Student: The target is an NGN domain-containing protein from Bacteroidales, possibly just one domain of it.

Target sequence: MKLKEERAIQSEKLSWYAVYTAPRAEKKVSERFSDVGIEHYLALQKVKRRWSDRIKEVLIPVVNGYIFVHIQDKDFEKVTKIYGAIAFVREGGRPVAIPDCQIENLRLMVEGADEPIEFSVEDFARGESVTITKGPLTGMMGELVEVKGKHKVLIRLERFGSAITTVPVSFIEKVL

Starting nanobody: EVQLVESGGGLVQAGGSLRLSCVASGINISGDQMAWYRQPPGNERDWVATILPFATLYADSVKGRFTVSRDNAKNTLYLQMNSLEPEDTATYYCWDSSEDIWGQGTLVTVSS

A model of the two together, with the target as the first chain:
């Protein structure tokens, strides 16, 4: 059977979107997305929690109440049919597409950060643009900011907030 | 000490209204993800409503009848419950994300 070329100029690209979940349901919704083949990203970090008489490492979401999905625009309804996937984050009545680079920067931070990652909805003033040139976060781009008197690197997730972690200053180069 | 304390539960007839309050102490709830859950007698704890900095979300069973809100100056989360049904009978719990903590609950009983 020969494949005929049709609608190639109308092919839809995949874009990243944020989906609200019920609280404490992020991992379960992630599993359900996997079960039905929806490409997604749940940013989990290891943190230490006090457990009665010991400290235990647990995985918690970096961005509470959200999962990111990588879908075509026509697939919005497929996502919201998944139990626990409540609604898309919208602006002007439309789901907000997230630039691929912001998701990739978040992956780099989550996978490589040695320090805890904080997520803030605070509207930070623009910091100096930097790139990370050494260590496990090499290639990440962000902004150098001051948080509570300390210098940190921030990546913005437009319309959602910012992920923030500490990186040694010697690993950072300014982008002119 | 971090605490969440719910209040405002009680007995109400079907079709009635109640407002629940959750007063936080030891944390600042501004900007947190917070939620209401409920546990019907003999059942698991179910999600009811969530408040985020820029959104409110509701379980399908309460949408249009319940409203979650927050007063940051009073460090208090609210749940306005209208058009109550016997199926809304449960212990209602407040939850806050910053410390992953729960209140002790307030009982709501809806009589037919």
């Amino acid at each position: 059977m020969k494949l005929k070329e049709e609608r190639a100029i109308q092919s839809e690209k995949l874009s990243w979107y944020a989906v609200y979940t019920a609280p404490r349901a992020e991992k379960k919704v992630s599993e359900r997305f996997s079960d039905v083949g929806i490409e997604h990203y749940l940013a989990l970090q290891k943190v230490k929690r006090r457990w009665s008489d010991r400290i235990k490492e647990v995985l918690i979401p970096v961005v509470n109440g959200y999962i990111f999905v990588h879908i075509q625009d026509k697939d919005f309804e497929k996502v919201t049919k998944i139990y626990g996937a409540i609604a898309f984050v919208r602006e002007g009545g439309r789901p907000v597409a997230i630039p691929d680079c912001q998701i990739e920067n978040l992956r780099l931070m989550v996978e490589g950060a040695d320090e805890p990652i904080e997520f803030s909805v605070e509207d930070f003033a623009r910091g100096e643009s930097v790139t990370i040139t050494k260590g496990p976060l090499t290639g990440m781009m962000g902004e150098l900011v001051e948080v509570k008197g300390k210098h940190k690197v921030l990546i913005r997730l437009e319309r959602f907030g910012s992920a923030i972690t500490t990186v040694p200053v010697s690993f950072i180069e300014k982008v002119l | 000490e971090v605490q969440l304390v719910e209040s405002g539960g009680g007995l109400v007839q079907a079709g009635g209204s109640l407002r629940l309050s959750c007063v936080a102490s030891g944390i600042n709830i501004s900007g947190d993800q917070m939620a209401w859950y409920r546990q019907p007698p003999g059942n698991e704890r179910d999600w009811v409503a969530t408040i985020l900095p820029f959104a409110t979300l509701y379980a399908d069973s309460v949408k249009g009848r319940f409203t979650v809100s927050r007063d940051n100056a009073k460090n208090t989360l609210y749940l306005q419950m209208n058009s109550l049904e016997p199926e809304d009978t449960a212990t209602y719990y407040c939850w806050d994300s910053s410390e992953d903590i729960w209140g002790q609950g307030t009982l709501v009983t809806v009589s037919s």

Tutor: All structures and effects on binding discussed here are computed predictions, not measurements.

Student: Numbering straight along each chain, what does Q33K do in the nanobody's CDR1?

Tutor: Gln33 rests against the target's loop residues Pro23 and Asn64. Lysine there is predicted to diminish binding, and the mutant has no reliable pose. Trading a neutral amide for a longer, charged side chain may be costly where neither partner offers an opposite charge.

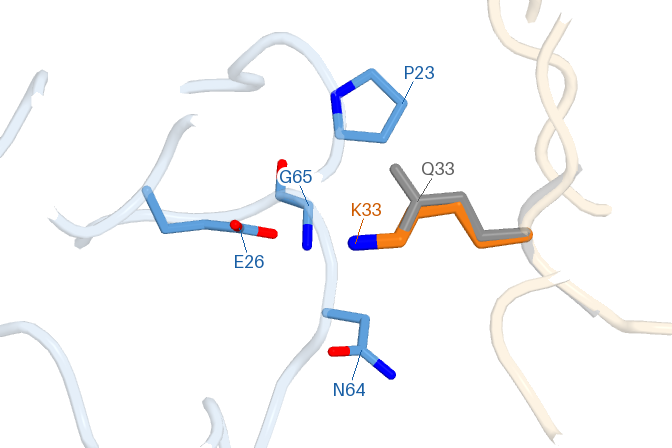
Q33K overlaid on the starting pose near target Pro23 and Asn64, with the old side chain gray, the new one orange and target residues blue. Here and below, any dashes link polar atoms that lie close in one sampled model; the discussion ignores those that don't recur across predictions.

Student: What about L57M together with W95Y?

Tutor: Leu57 in CDR2 touches the target's strand residues Tyr20 and Ile86, while Trp95 in CDR3 lies against its Pro23 and Arg24. The pair is predicted to diminish binding. No dependable placement emerges. Methionine is more flexible than leucine and tyrosine offers less ring surface than tryptophan, so either could loosen the fit.

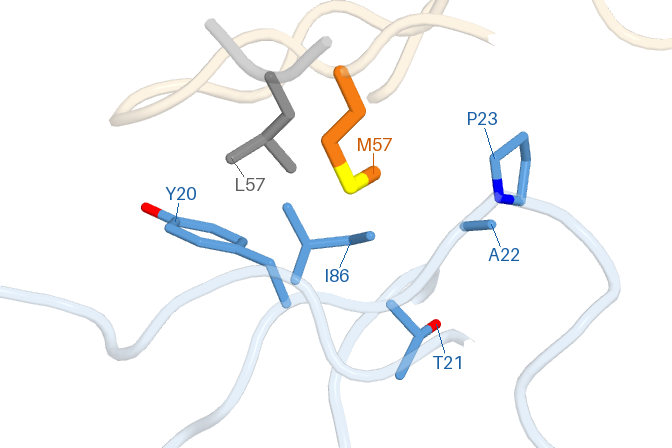
L57M beside target Tyr20 and Ile86.

Student: And L57F with W95S, at the same positions?

Tutor: Again leucine leaves the target's Tyr20 and Ile86, and tryptophan leaves its Pro23 and Arg24. This is also predicted to diminish binding, with the pose uncertain. Phenylalanine adds bulk and serine removes a broad packing surface, but their effects cannot be separated here. The starting design remains the current lead.

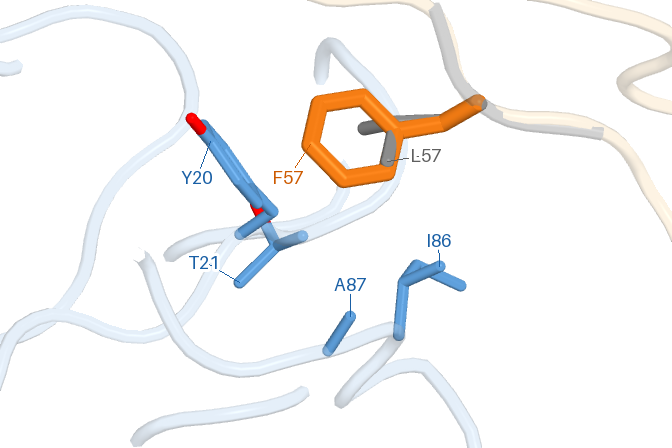
L57F overlaid on the starting pose, near target Tyr20 and Ile86.

Student: How does Y58A fare?

Tutor: Tyr58, in CDR2, makes no consistent contact with the target. Shortening it is predicted to boost binding, so this mutant becomes the current lead. Ala58 makes no steady contact either, but the binder's Phe54 now meets the target's Val121. Perhaps CDR2 settles differently, though the contacts do not show how.

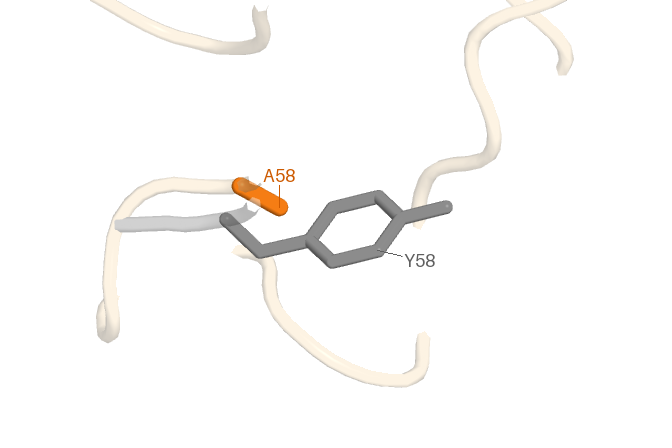
Y58A, with no target residue near enough to be drawn.

Student: Keeping Ala58, suppose we add L52Y and D100G.

Tutor: Leu52 in CDR2 leans on the target's Tyr20, and Asp100 in CDR3 forms a salt bridge with its Arg24. Replacing both is predicted to diminish binding sharply, and leaves no trustworthy pose. Glycine cannot supply the negative charge, and tyrosine may be too large for the leucine's space. Either could account for the loss.

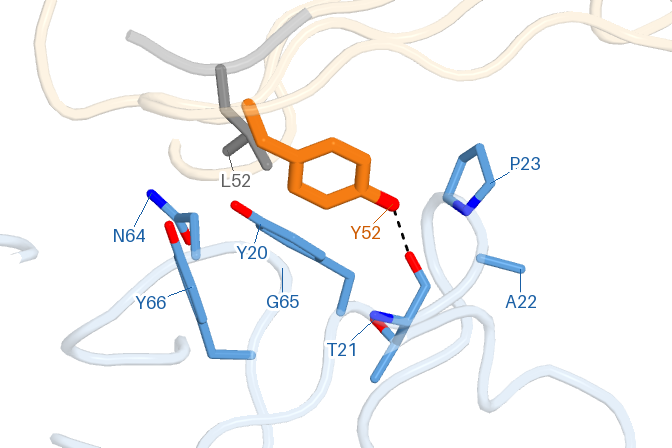
L52Y near target Tyr20, Gly65 and Tyr66.

Student: What happens with T50G and L57A?

Tutor: Thr50 in CDR2 sits against the target's Pro23, and Leu57 covers its Tyr20 and Ile86. Together the mutations are predicted to diminish binding greatly. The mutant's position is unresolved, but both changes strip away carbon atoms that packed against the target, which could leave gaps. Glycine may also loosen the binder's backbone.

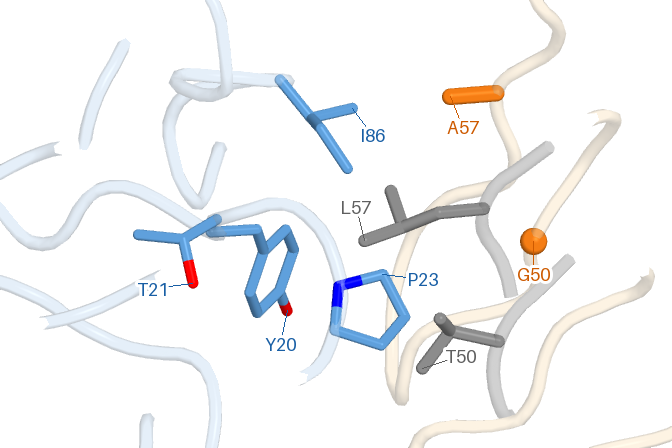
T50G and L57A with target Tyr20, Pro23 and Ile86.

Student: And L57F by itself?

Tutor: That changes only the leucine facing the target's Tyr20 and Ile86. It is predicted to diminish binding strongly relative to the current lead, with no credible pose. Both residues are hydrophobic, so shape is the likely issue: a rigid, flat ring may not fit where a branched chain does. Leucine's particular fit could also bear on the methionine and alanine mutants, though those carry other changes.

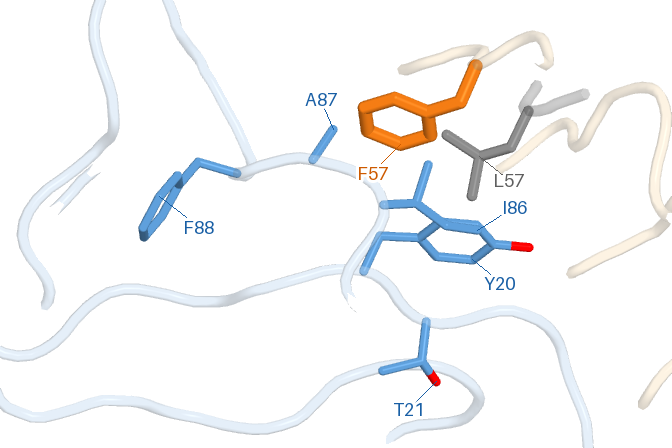
L57F close to target Tyr20, Ile86 and Phe88.

Student: In CDR3, what do S97P and D100S do together?

Tutor: Ser97 just grazes the target's Asn64, while Asp100 pairs with its Arg24. This combination is predicted to diminish binding by a wide margin. There is no firm pose to inspect. Serine cannot make the salt bridge, and proline restricts the backbone, so lost charge and an altered loop are both plausible causes.

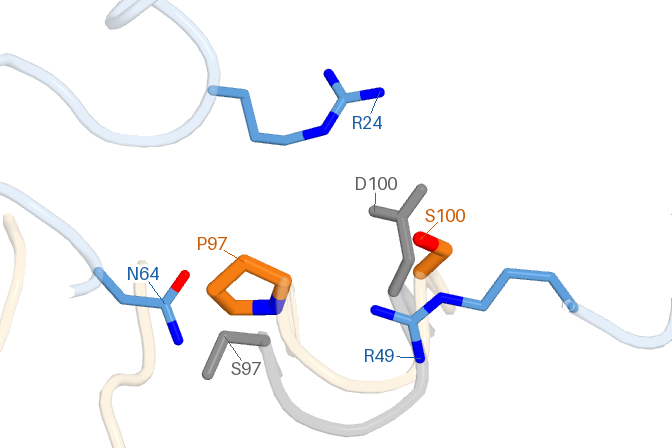
S97P and D100S overlaid on the current lead's pose, near target Arg24, Arg49 and Asn64.

Student: How about P53V and W95V?

Tutor: Pro53 in CDR2 touches the target's Val121, and Trp95 spans its Pro23 and Arg24. The two valines are predicted to diminish binding severely, and the complex cannot be modelled with confidence. Valine is hydrophobic but has little of tryptophan's reach, and removing the proline may relax a useful bend in CDR2.

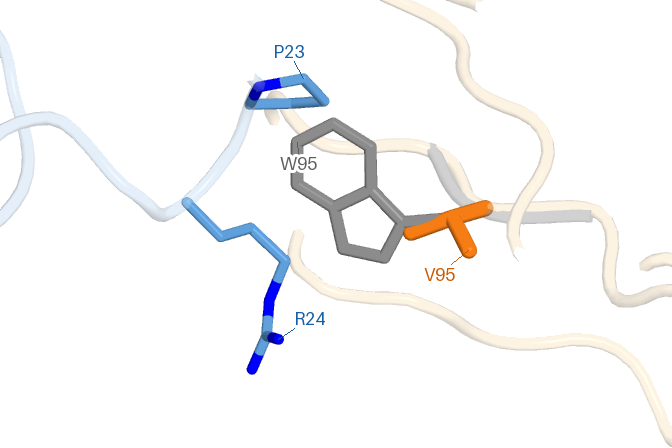
W95V overlaid on the current lead's pose, beside target Pro23 and Arg24.

Student: What does S98D do?

Tutor: Ser98 in CDR3 has no lasting contact with the target. Aspartate there is predicted to diminish binding, and the pose becomes uncertain. The contacts do not explain this. One possibility is that another negative charge beside the binder's Glu99 and Asp100 disturbs the loop.

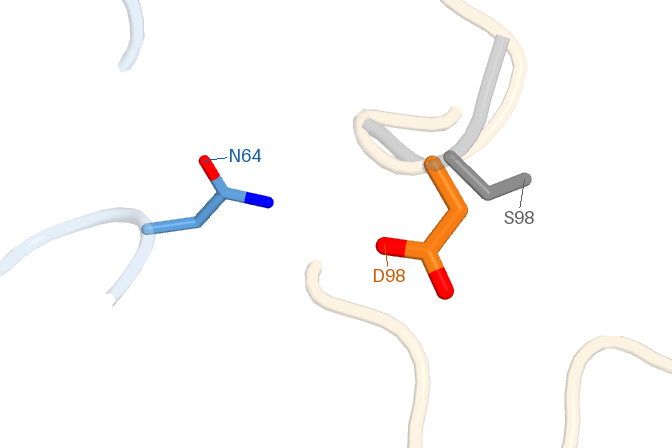
S98D near target Asn64.

Student: What comes of pairing T50A with F54R?

Tutor: Both are in CDR2, where Thr50 meets the target's Pro23 and Phe54 meets its Val121. The pair is predicted to boost binding substantially, and joins Y58A in the current lead.

Ala50 still touches Pro23. Arg54 donates a hydrogen bond to the backbone of Val121 and forms a salt bridge with the target's Asp123. Arginine's long chain and charged tip suit a loop offering both a backbone carbonyl and an acidic side chain. That is an attractive explanation, but neither mutation appears alone, so the credit stays shared.

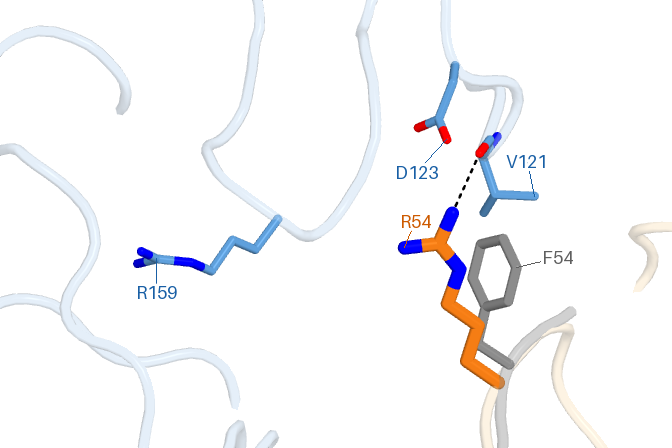
F54R with target Val121, Asp123 and Arg159.

Student: With those three mutations in place, what about W95K?

Tutor: Trp95 still lies across the target's Pro23 and Arg24. Lysine is predicted to diminish binding drastically, with no convincing pose. It removes the broad ring and could put a positive charge near Arg24. Since mutants carrying tyrosine, serine or valine here also fall behind, albeit with other changes, losing tryptophan's large flat face is the likelier common factor.

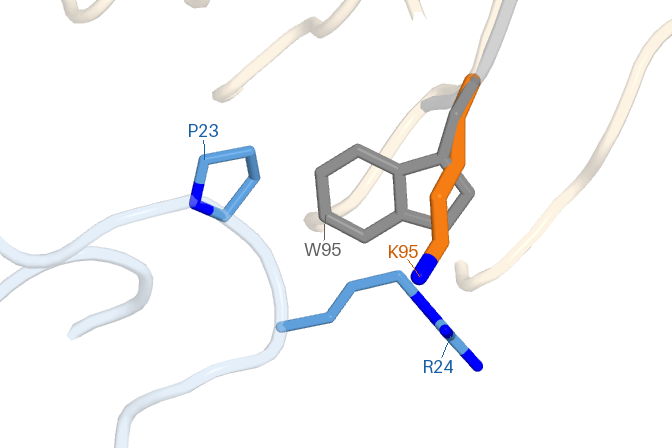
W95K overlaid on the current lead's pose, next to target Pro23 and Arg24.

Student: And P53T combined with A55Y?

Tutor: Pro53 contacts the target's Val121, and Ala55, also in CDR2, sits against its Tyr20. These mutations are predicted to diminish binding heavily. The binder has no well-defined placement. Threonine could change the bend just before Arg54, while tyrosine needs far more room than alanine.

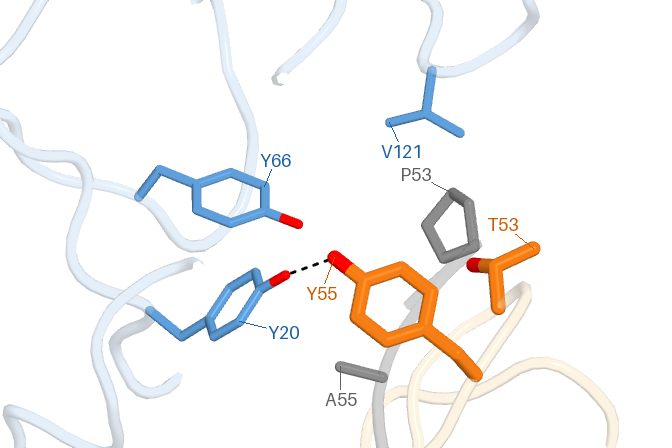
P53T and A55Y near target Tyr20, Tyr66 and Val121.

Student: How does the binder take Q33M with L52N?

Tutor: Gln33 touches the target's Pro23 and Asn64, and in the current lead Leu52 nestles against its Tyr20, Gly65 and Tyr66. The mutant is predicted to diminish binding.

Met33 keeps the glutamine's partners and also reaches Gly65, but Asn52 only brushes the two tyrosines. Polar asparagine probably suits that aromatic patch less well than leucine does, although the mutations are not tested separately.

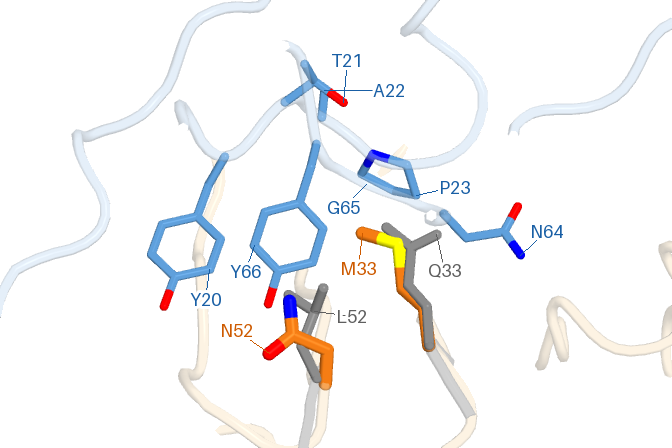
Q33M and L52N among target Tyr20, Pro23, Asn64, Gly65 and Tyr66.

Student: What if L52R comes with D100N?

Tutor: These replace the leucine on the target's Tyr20, Gly65 and Tyr66, and the aspartate paired with its Arg24. They are predicted to diminish binding steeply.

Arg52 hydrogen-bonds to the backbone of the target's Thr21 and still touches Gly65 and Tyr66, but no longer packs against Tyr20. Neutral Asn100 makes only glancing contact with Arg24, and the binder's Gln33 loses the target's Pro23. The new hydrogen bond apparently cannot pay for the lost packing and salt bridge.

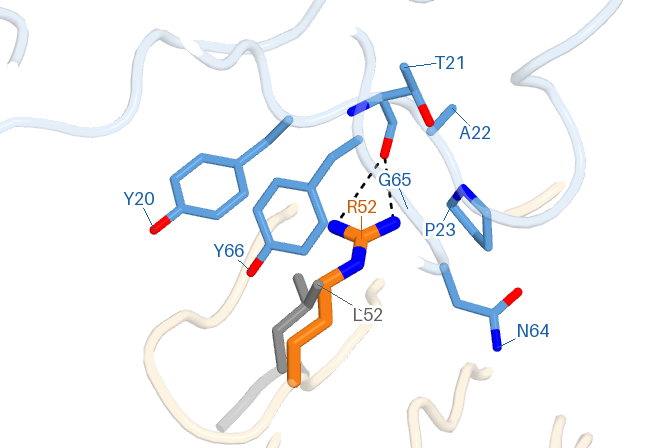
L52R near target Tyr20, Thr21, Gly65 and Tyr66.

Student: And A55Y on its own?

Tutor: Ala55 presents just a methyl group to the target's Tyr20. Tyrosine in its place is predicted to diminish binding considerably, and no reliable pose results. The ring probably crowds a close approach. This mutation alone could explain the loss in the mutant that also carries P53T, so that result says little about threonine.

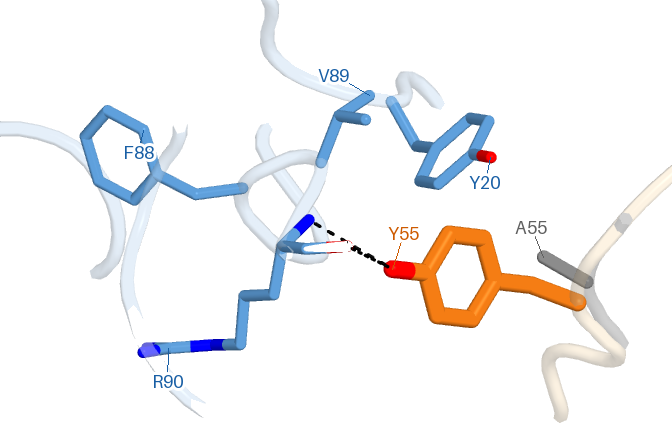
A55Y beside target Tyr20, Phe88 and Arg90.

Student: Which design comes out best overall?

Tutor: The one carrying T50A, F54R and Y58A. It is predicted to bind much better than the starting nanobody, and its modelled interface is confident.

Final sequence: EVQLVESGGGLVQAGGSLRLSCVASGINISGDQMAWYRQPPGNERDWVAAILPRATLAADSVKGRFTVSRDNAKNTLYLQMNSLEPEDTATYYCWDSSEDIWGQGTLVTVSS

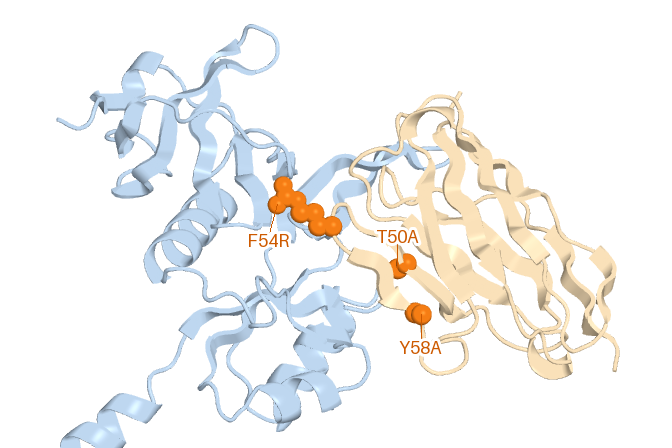
The whole final complex, with the target pale blue, the binder pale orange and the side chains that differ from the start as orange spheres.

Student: So what does this target want from a binder?

Tutor: The predictions favor a close wrap around the target's Pro23 and Arg24. The binder's Trp95 lies against both, Trp102 packs on Arg24, and Asp100 supplies the opposite charge. Every mutant lacking that aspartate fares far worse, though each has a second mutation. The binder's Gln33, Ala35, Ala50 and Trp47 also surround Pro23, and Tyr37 hydrogen-bonds to its backbone. Those framework residues and Ala35 are never varied, so their roles rest on the modelled structure alone.

Around the target's Tyr20, the predictions favor compact nonpolar side chains: Leu52 reaching toward Tyr66, Leu57 toward Ile86, and a small Ala55. At the target's Val121 and Asp123, they favor Pro53 for packing and Arg54 for a backbone hydrogen bond and salt bridge, with arginine's benefit seen only alongside Ala50. Away from direct contact, alanine is preferred to tyrosine at binder position 58.

The clearest things to avoid in the binder, by these predictions, are tyrosine at 55, phenylalanine at 57, lysine at 33 or 95, and aspartate at 98. Added charge looks most promising where the target offers an opposite charge within reach and the surrounding packing stays intact.